The target is the addiction module toxin RelE from Planctomycetota, or possibly one domain of it.

Target sequence: MAYRVEIDRQALKVMAGLPNKIQRQIAERIDSLADDPFPPDAEQIKGQVDIRRIRSGDYRIAYTIRKNILCVLVLRIGDRKDFYRYFDR

Starting nanobody, numbered sequentially rather than by an antibody scheme: EVQLVESGGGLVQAGGSLRLSCAASGFPFKFLAMYWYRQAPGKEREWVAAISLAGKTYYADSVKGRFTISRDNSKNTVYLQMNSLKPEDTAVYYCNVGGIWDDNGPTDYWGQGTQVTVSS

Here is the predicted structure of the unmutated complex.
């Protein structure tokens, strides 16, 4: 495993409230970050230098990468509509 | 509150097998990667194995082919099957879930450990 994955408590709460199928899809996307945190569909969030975003269906996963300690931190998980409100404020 | 409780350690002859268990509570177990570490006396704690939230497994080179990590999300438990044990595997084995972040930063949670002793 190339990267250790850490998760924000609020992201865990959002994930726990999702239907089981969506939870599994998001879990698989997060697992892929541990192997390669730079997938081709990752985008930098506007105005947030170190925060990237990937997609899982209608959901978005925001994360940061700490290369020096090989760690990925999942910051937020949300529906595309609610997800960007957190960062625009 | 987060709790991790390891069990299954003991004394075993070289070449033998042990199965460690780590019972977890107080967090949404199925959404987090779980780790096994070990620490021999006078040495730094070293990583042994990991299992991701989707079930991918990873091993340190020193244990590849001999140890198997697995998880049972219905029981909130992670396992370490240790085969072909060597005296060099003697250590306290720790279960870990790491990096749950809140307003105060990350918190790593560790069990109290279970002793594995491999005699020659």

All structures and binding outcomes here are computer predictions, not measurements.

The first candidate swaps Y to H at position 58 of the binder, in CDR2, where the tyrosine hydrogen bonds to target D35. The swap is predicted to be tolerated, with no clear gain, so the starting design remains the parent sequence. H58 only grazes target A2 and D35, which suggests that the lost hydrogen bond contributes little.

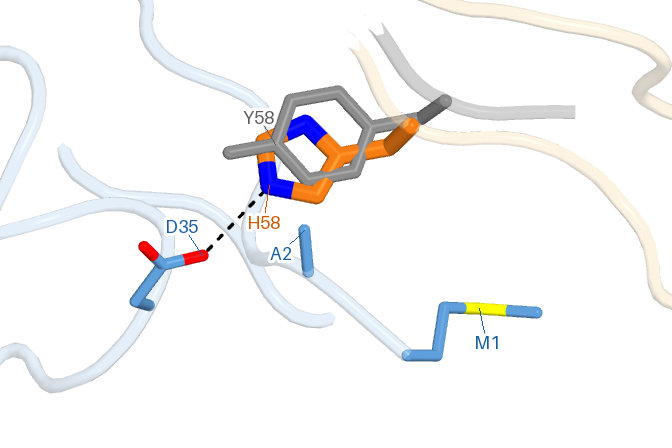
Y to H at position 58 beside target M1, A2 and D35, with the old side chain in gray, the new one in orange and target residues in blue. These views use one predicted model apiece and draw its polar contacts as dashes; a bond that most other predictions lack is treated as absent in the text.

In CDR3, G to N at position 99 replaces a glycine whose backbone hydrogen bonds to that of target I7. Predicted affinity is essentially unchanged, and the swap is not kept. N99 instead rests against target E6 and hydrogen bonds to it. Binder Y37 gains a hydrogen bond to target R4 and binder D102 a salt bridge to target R9, while binder D108 loses its salt bridge to target R4. These gains and losses appear to cancel.

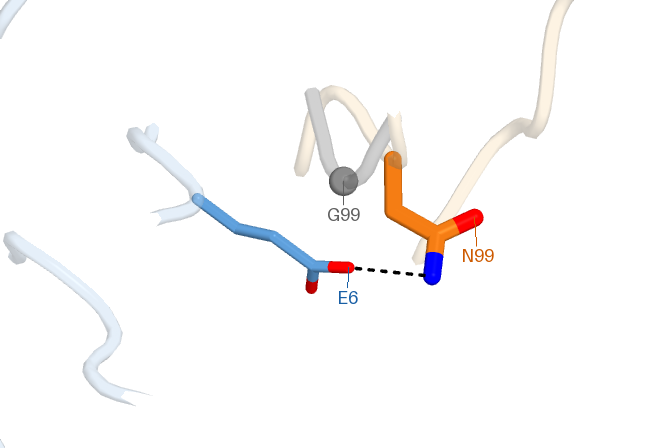
G to N at position 99, with target E6.

The next candidate combines S to T at position 52 with G to Q at position 98. The CDR2 serine hydrogen bonds to target D31, and the CDR3 glycine lies at the edge of contact with target R4 and V5. Predicted affinity is lower, and the parent sequence stands. The complex cannot be modelled reliably, so there are no new contacts to interpret and neither swap can be singled out.

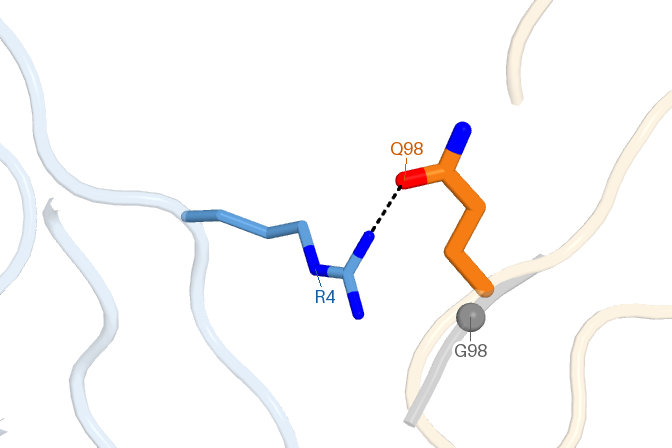
G to Q at position 98, with target R4.

G to Y at position 98 is then made alone, at the same glycine that skirts target R4 and V5. It is predicted to be damaging and is dropped. Again no dependable binding arrangement emerges. A plausible reading is that CDR3 runs too close to the target strand here to admit a side chain, or needs a backbone shape that glycine adopts most easily.

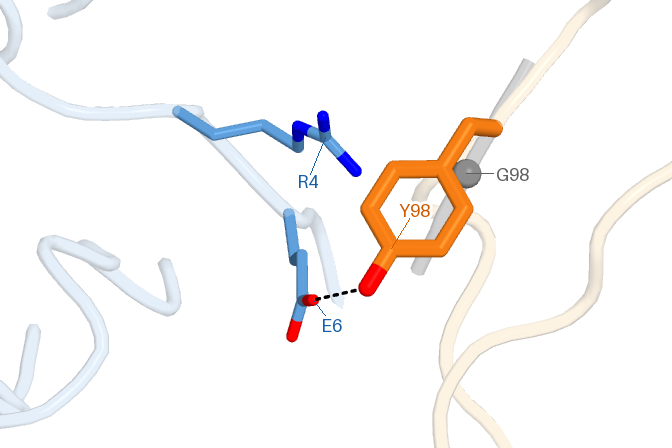
G to Y at position 98, with target R4 and E6.

In CDR2, L to M at position 53 alters a residue that sits against target helix residues A27, I30 and D31, with a backbone hydrogen bond to the last. The swap is predicted to be neutral and is not carried forward. M53 retains target A27 and I30 but loses D31, which binder S52 now leans against, and small contacts shift elsewhere. The largely nonpolar patch seems to accept one flexible hydrophobic side chain about as well as another.

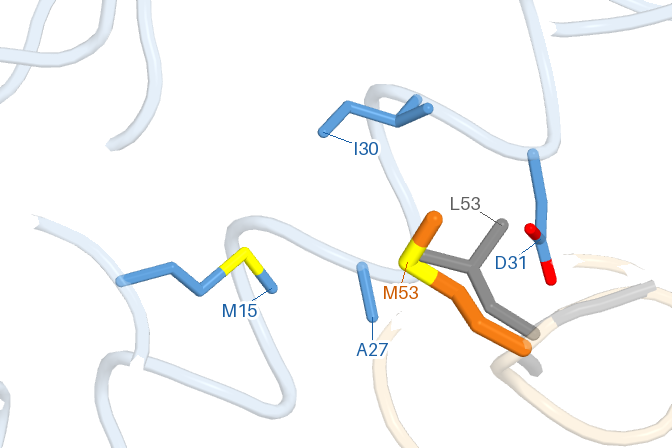
L to M at position 53, with target M15, A27, I30 and D31.

S to T at position 52 returns, now with G to R at position 98, replacing the hydrogen bond donor to target D31 and the glycine near target R4 and V5. This pair lowers predicted affinity and is discarded. The binder's placement is too uncertain to analyze. Since a large residue at 98 is predicted to be damaging alone, the effect of the threonine remains unknown.

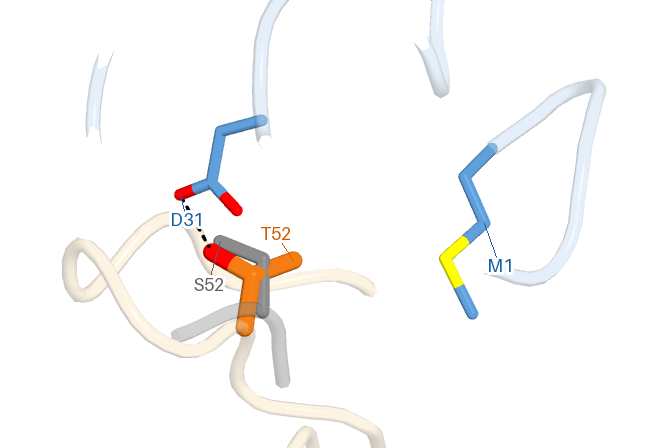
S to T at position 52, with target M1 and D31.

Another candidate pairs S to A at position 52 with L to I at position 53. The serine hydrogen bonds to target D31, and the leucine covers target A27, I30 and D31. Predicted affinity is much higher, and this becomes the parent sequence. A52 lies against target D31 without a hydrogen bond, while I53 preserves the leucine's contacts, including its backbone bond. Binder Y35 gains a hydrogen bond to the backbone of target V5, and binder K30 loses one to target Q23. A small residue next to a β-branched one may seat CDR2 better on the helix, but the contacts do not fully explain so large a gain, and neither swap is tested alone.

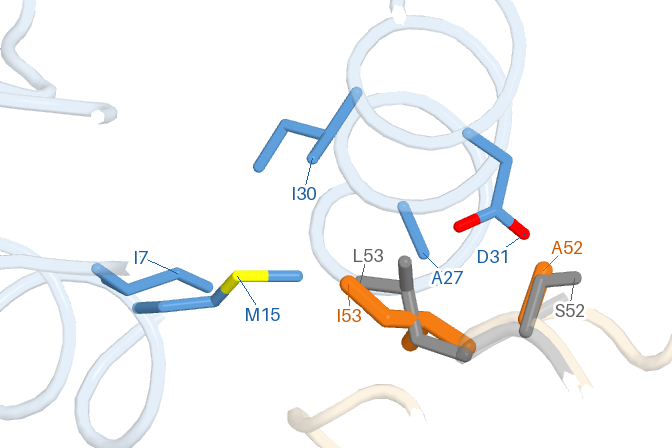
S to A at position 52 and L to I at position 53, with target I7, M15, A27, I30 and D31.

On this background, G to D at position 99 changes the glycine that pairs with the backbone of target I7. The swap is predicted to be strongly damaging and is rejected. D99 presses against target E6, and the salt bridge from binder D108 to target R4 disappears. The similarly sized asparagine also loses that bridge yet is predicted to be tolerated in the earlier parent sequence, so repulsion between neighboring carboxylates is the likelier cause.

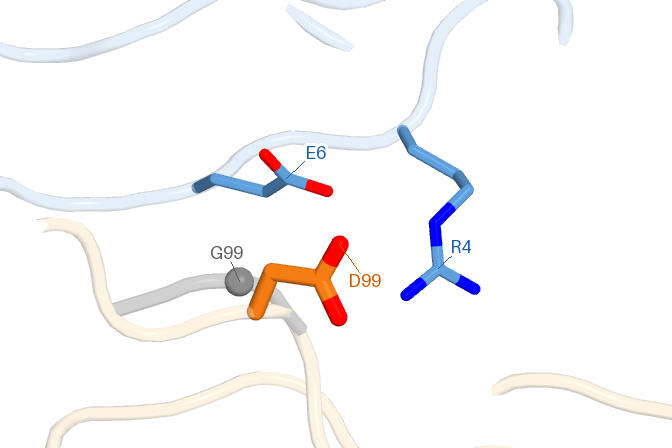
G to D at position 99, with target R4 and E6.

N to M at position 96 is next combined with G to S at position 98, both in CDR3. The asparagine hydrogen bonds to target R4, and the glycine lightly contacts target R4, V5 and E6. Predicted affinity falls sharply, leaving the parent sequence in place. M96 hardly reaches target R4, and S98 takes over the hydrogen bonding to it, while binder Y35 loses its bond to the backbone of target V5. Even a small side chain at 98 may displace the binder from the strand, although the loss of the asparagine could matter as much.

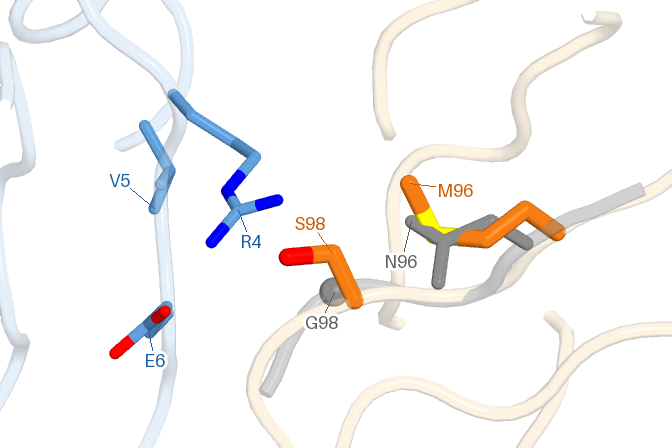
N to M at position 96 and G to S at position 98, with target R4, V5 and E6.

The following candidate carries Y to G at position 35 and Y to M at position 109. The first tyrosine, in CDR1, lies against target R4 and bonds to the backbone of target V5; the second, in CDR3, hydrogen bonds to target R9. Together the swaps are predicted to be highly damaging, and neither is retained. Neither new residue keeps a stable contact with the target, and binder N96 loses its hydrogen bond to target R4. The loss of aromatic and polar support at both ends of the target strand probably accounts for the result, in unknown proportions.

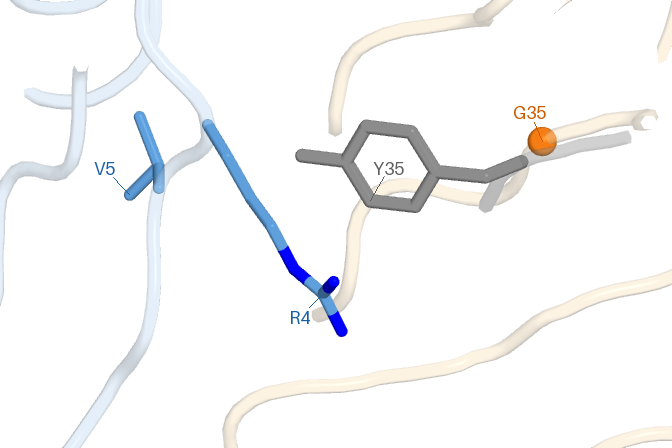
Y to G at position 35, with target R4 and V5.

G to I at position 98 and G to N at position 99 together replace the glycines that run past target R4 to E6 and pair with target I7. Predicted affinity is far lower, so the parent sequence is unchanged. No credible bound structure is obtained. Because N99 alone is predicted to be tolerated in the starting design, the branched side chain at 98 is the more likely cause.

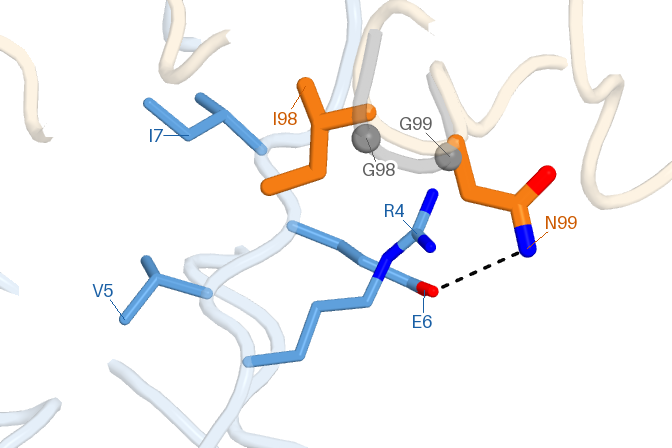
G to I at position 98 and G to N at position 99, with target R4, V5, E6 and I7.

Back in CDR2, G to P at position 55 affects a residue in only marginal contact with target D31. The swap is predicted to be damaging and is set aside. P55 is equally peripheral, but binder A54 settles against target A27 and D31 as binder I53 loses its packing with D31. Proline's restricted backbone may reshape the turn and so move its neighbors.

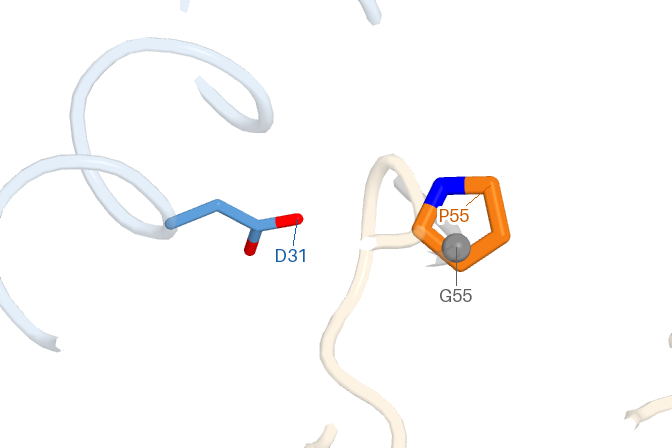
G to P at position 55, with target D31.

I to T at position 100 changes a CDR3 residue that rests on target R9. This swap is predicted to be advantageous and enters the parent sequence. The backbone of T100 hydrogen bonds to those of target I7 and R9, and binder G98 now pairs with target I7, which binder G99 and W101 release. The loop thus shifts its register along the strand. The gain probably comes from this pairing, which threonine, a polar residue common in strands, may favor.

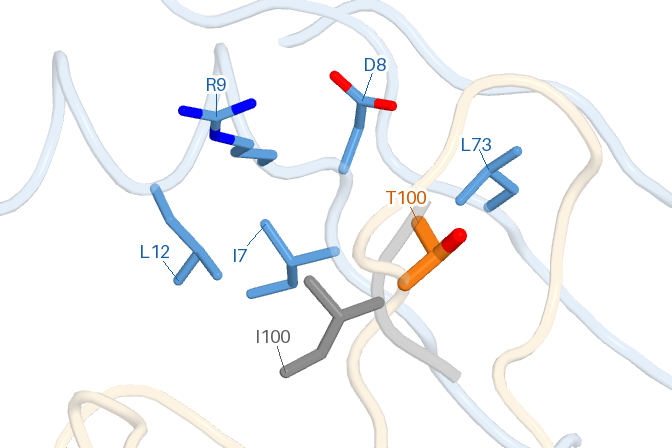
I to T at position 100, with target I7, D8, R9, L12 and L73.

In CDR2, A to L at position 54 enlarges a residue whose contact is a backbone hydrogen bond to target D31. Predicted affinity is higher, and the leucine is carried forward. L54 keeps that bond and extends over target R24, A27 and E28. It likely buries helix surface that alanine leaves exposed, including the nonpolar stems of the charged side chains.

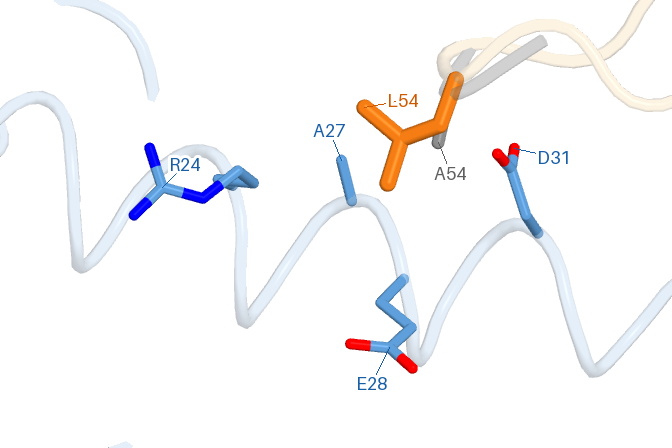
A to L at position 54, with target R24, A27, E28 and D31.

The next candidate joins I to F at position 53 with T to I at position 100. The isoleucine contacts target A27, I30 and D31, and the threonine pairs with the backbone of target I7 and R9. The combination is predicted to be severely damaging and is not adopted. F53 reaches target M15 and keeps A27 and the backbone bond to D31, but no longer lies against I30 or D31. With I100, CDR3 returns to its earlier register. Undoing the threonine plausibly explains part of the drop, and a poor fit of the aromatic ring may add to it.

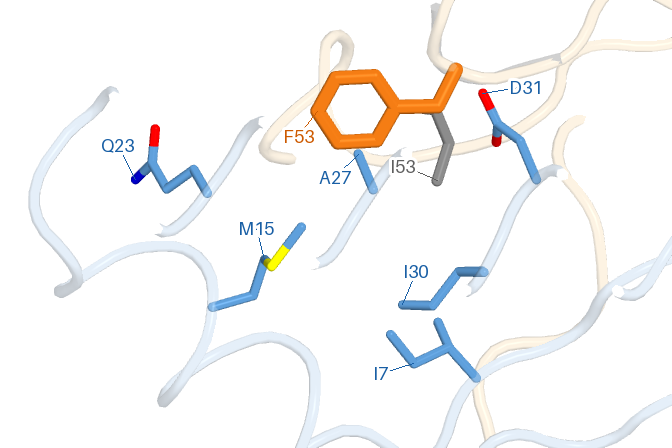
I to F at position 53, with target I7, M15, Q23, A27, I30 and D31.

Y to N at position 35 is tested with G to H at position 98. The tyrosine engages target R4 and the backbone of V5, and the glycine now pairs with target I7. Predicted affinity drops steeply, and both swaps are abandoned. N35 makes no lasting contact. H98 lies against target R4 and E6 and hydrogen bonds to E6, but backbone bonds from binder V97, G98 and T100 to the target are lost. The new side-chain contacts apparently cannot make up for the lost strand pairing and tyrosine.

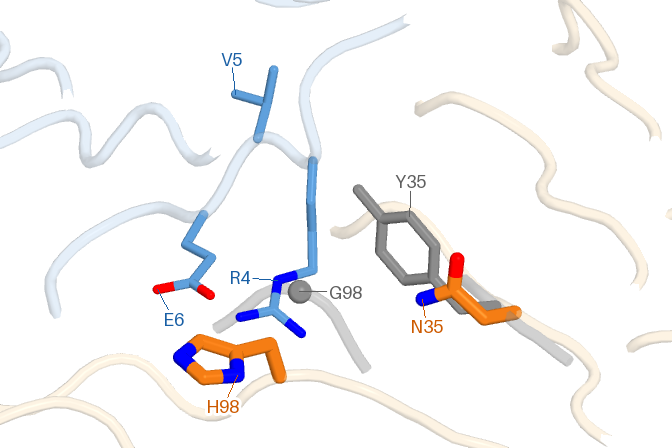
Y to N at position 35 and G to H at position 98, with target R4, V5 and E6.

D to G at position 103 replaces a CDR3 aspartate that forms a salt bridge with target R9. The swap is predicted to be tolerated without benefit, so the aspartate stays. G103 has no persistent contact with the target. The bridge may contribute little, as is common for ion pairs exposed to water.

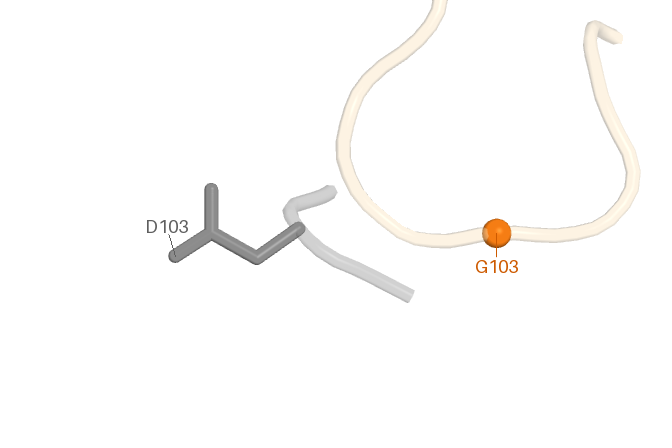
D to G at position 103, with the old binder overlaid on the new pose and no target residue near enough to draw.

The best design overall carries A52, I53, L54 and T100. Its interface is modelled with confidence, and its predicted affinity is much higher than that of the starting nanobody.

Final sequence: EVQLVESGGGLVQAGGSLRLSCAASGFPFKFLAMYWYRQAPGKEREWVAAIAILGKTYYADSVKGRFTISRDNSKNTVYLQMNSLKPEDTAVYYCNVGGTWDDNGPTDYWGQGTQVTVSS

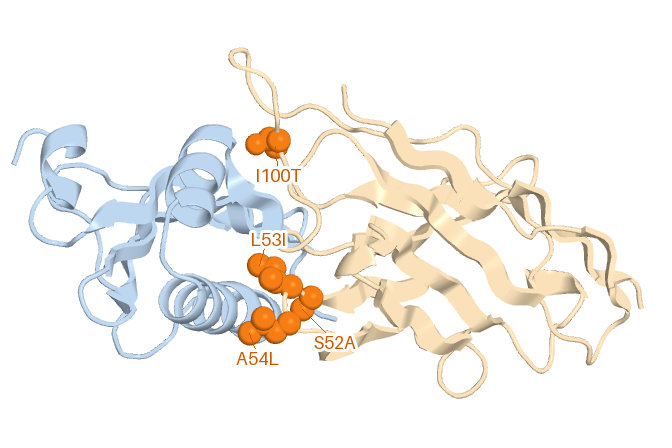
The whole final complex, with the target in pale blue, the binder in pale orange and side chains that differ from the start as orange spheres.

The predictions favor a binder that pairs with the target strand from R4 to R9 while covering the helix from R24 to D31. Along the strand, they favor glycine at binder position 98 and threonine at 100, which bond backbone to backbone with the target. Binder Y35 and N96 support this pairing near target R4, although neither is tested alone. On the helix, they favor alanine at binder position 52 together with isoleucine at 53, and leucine at 54, giving aliphatic cover over target A27 and its neighbors while backbone bonds hold target D31. Binder P28, F31, L32 and W101 add hydrophobic contacts around target L12 and M15, but their contribution is untested.

The predictions disfavor an acidic residue at binder position 99 beside target E6, proline at 55, and every candidate with a side chain at 98. An aromatic ring at 53 is also suspect, though it appears only alongside another swap. By contrast, the hydrogen bond from binder Y58 and the salt bridge from binder D103 can each be lost with little change in predicted affinity.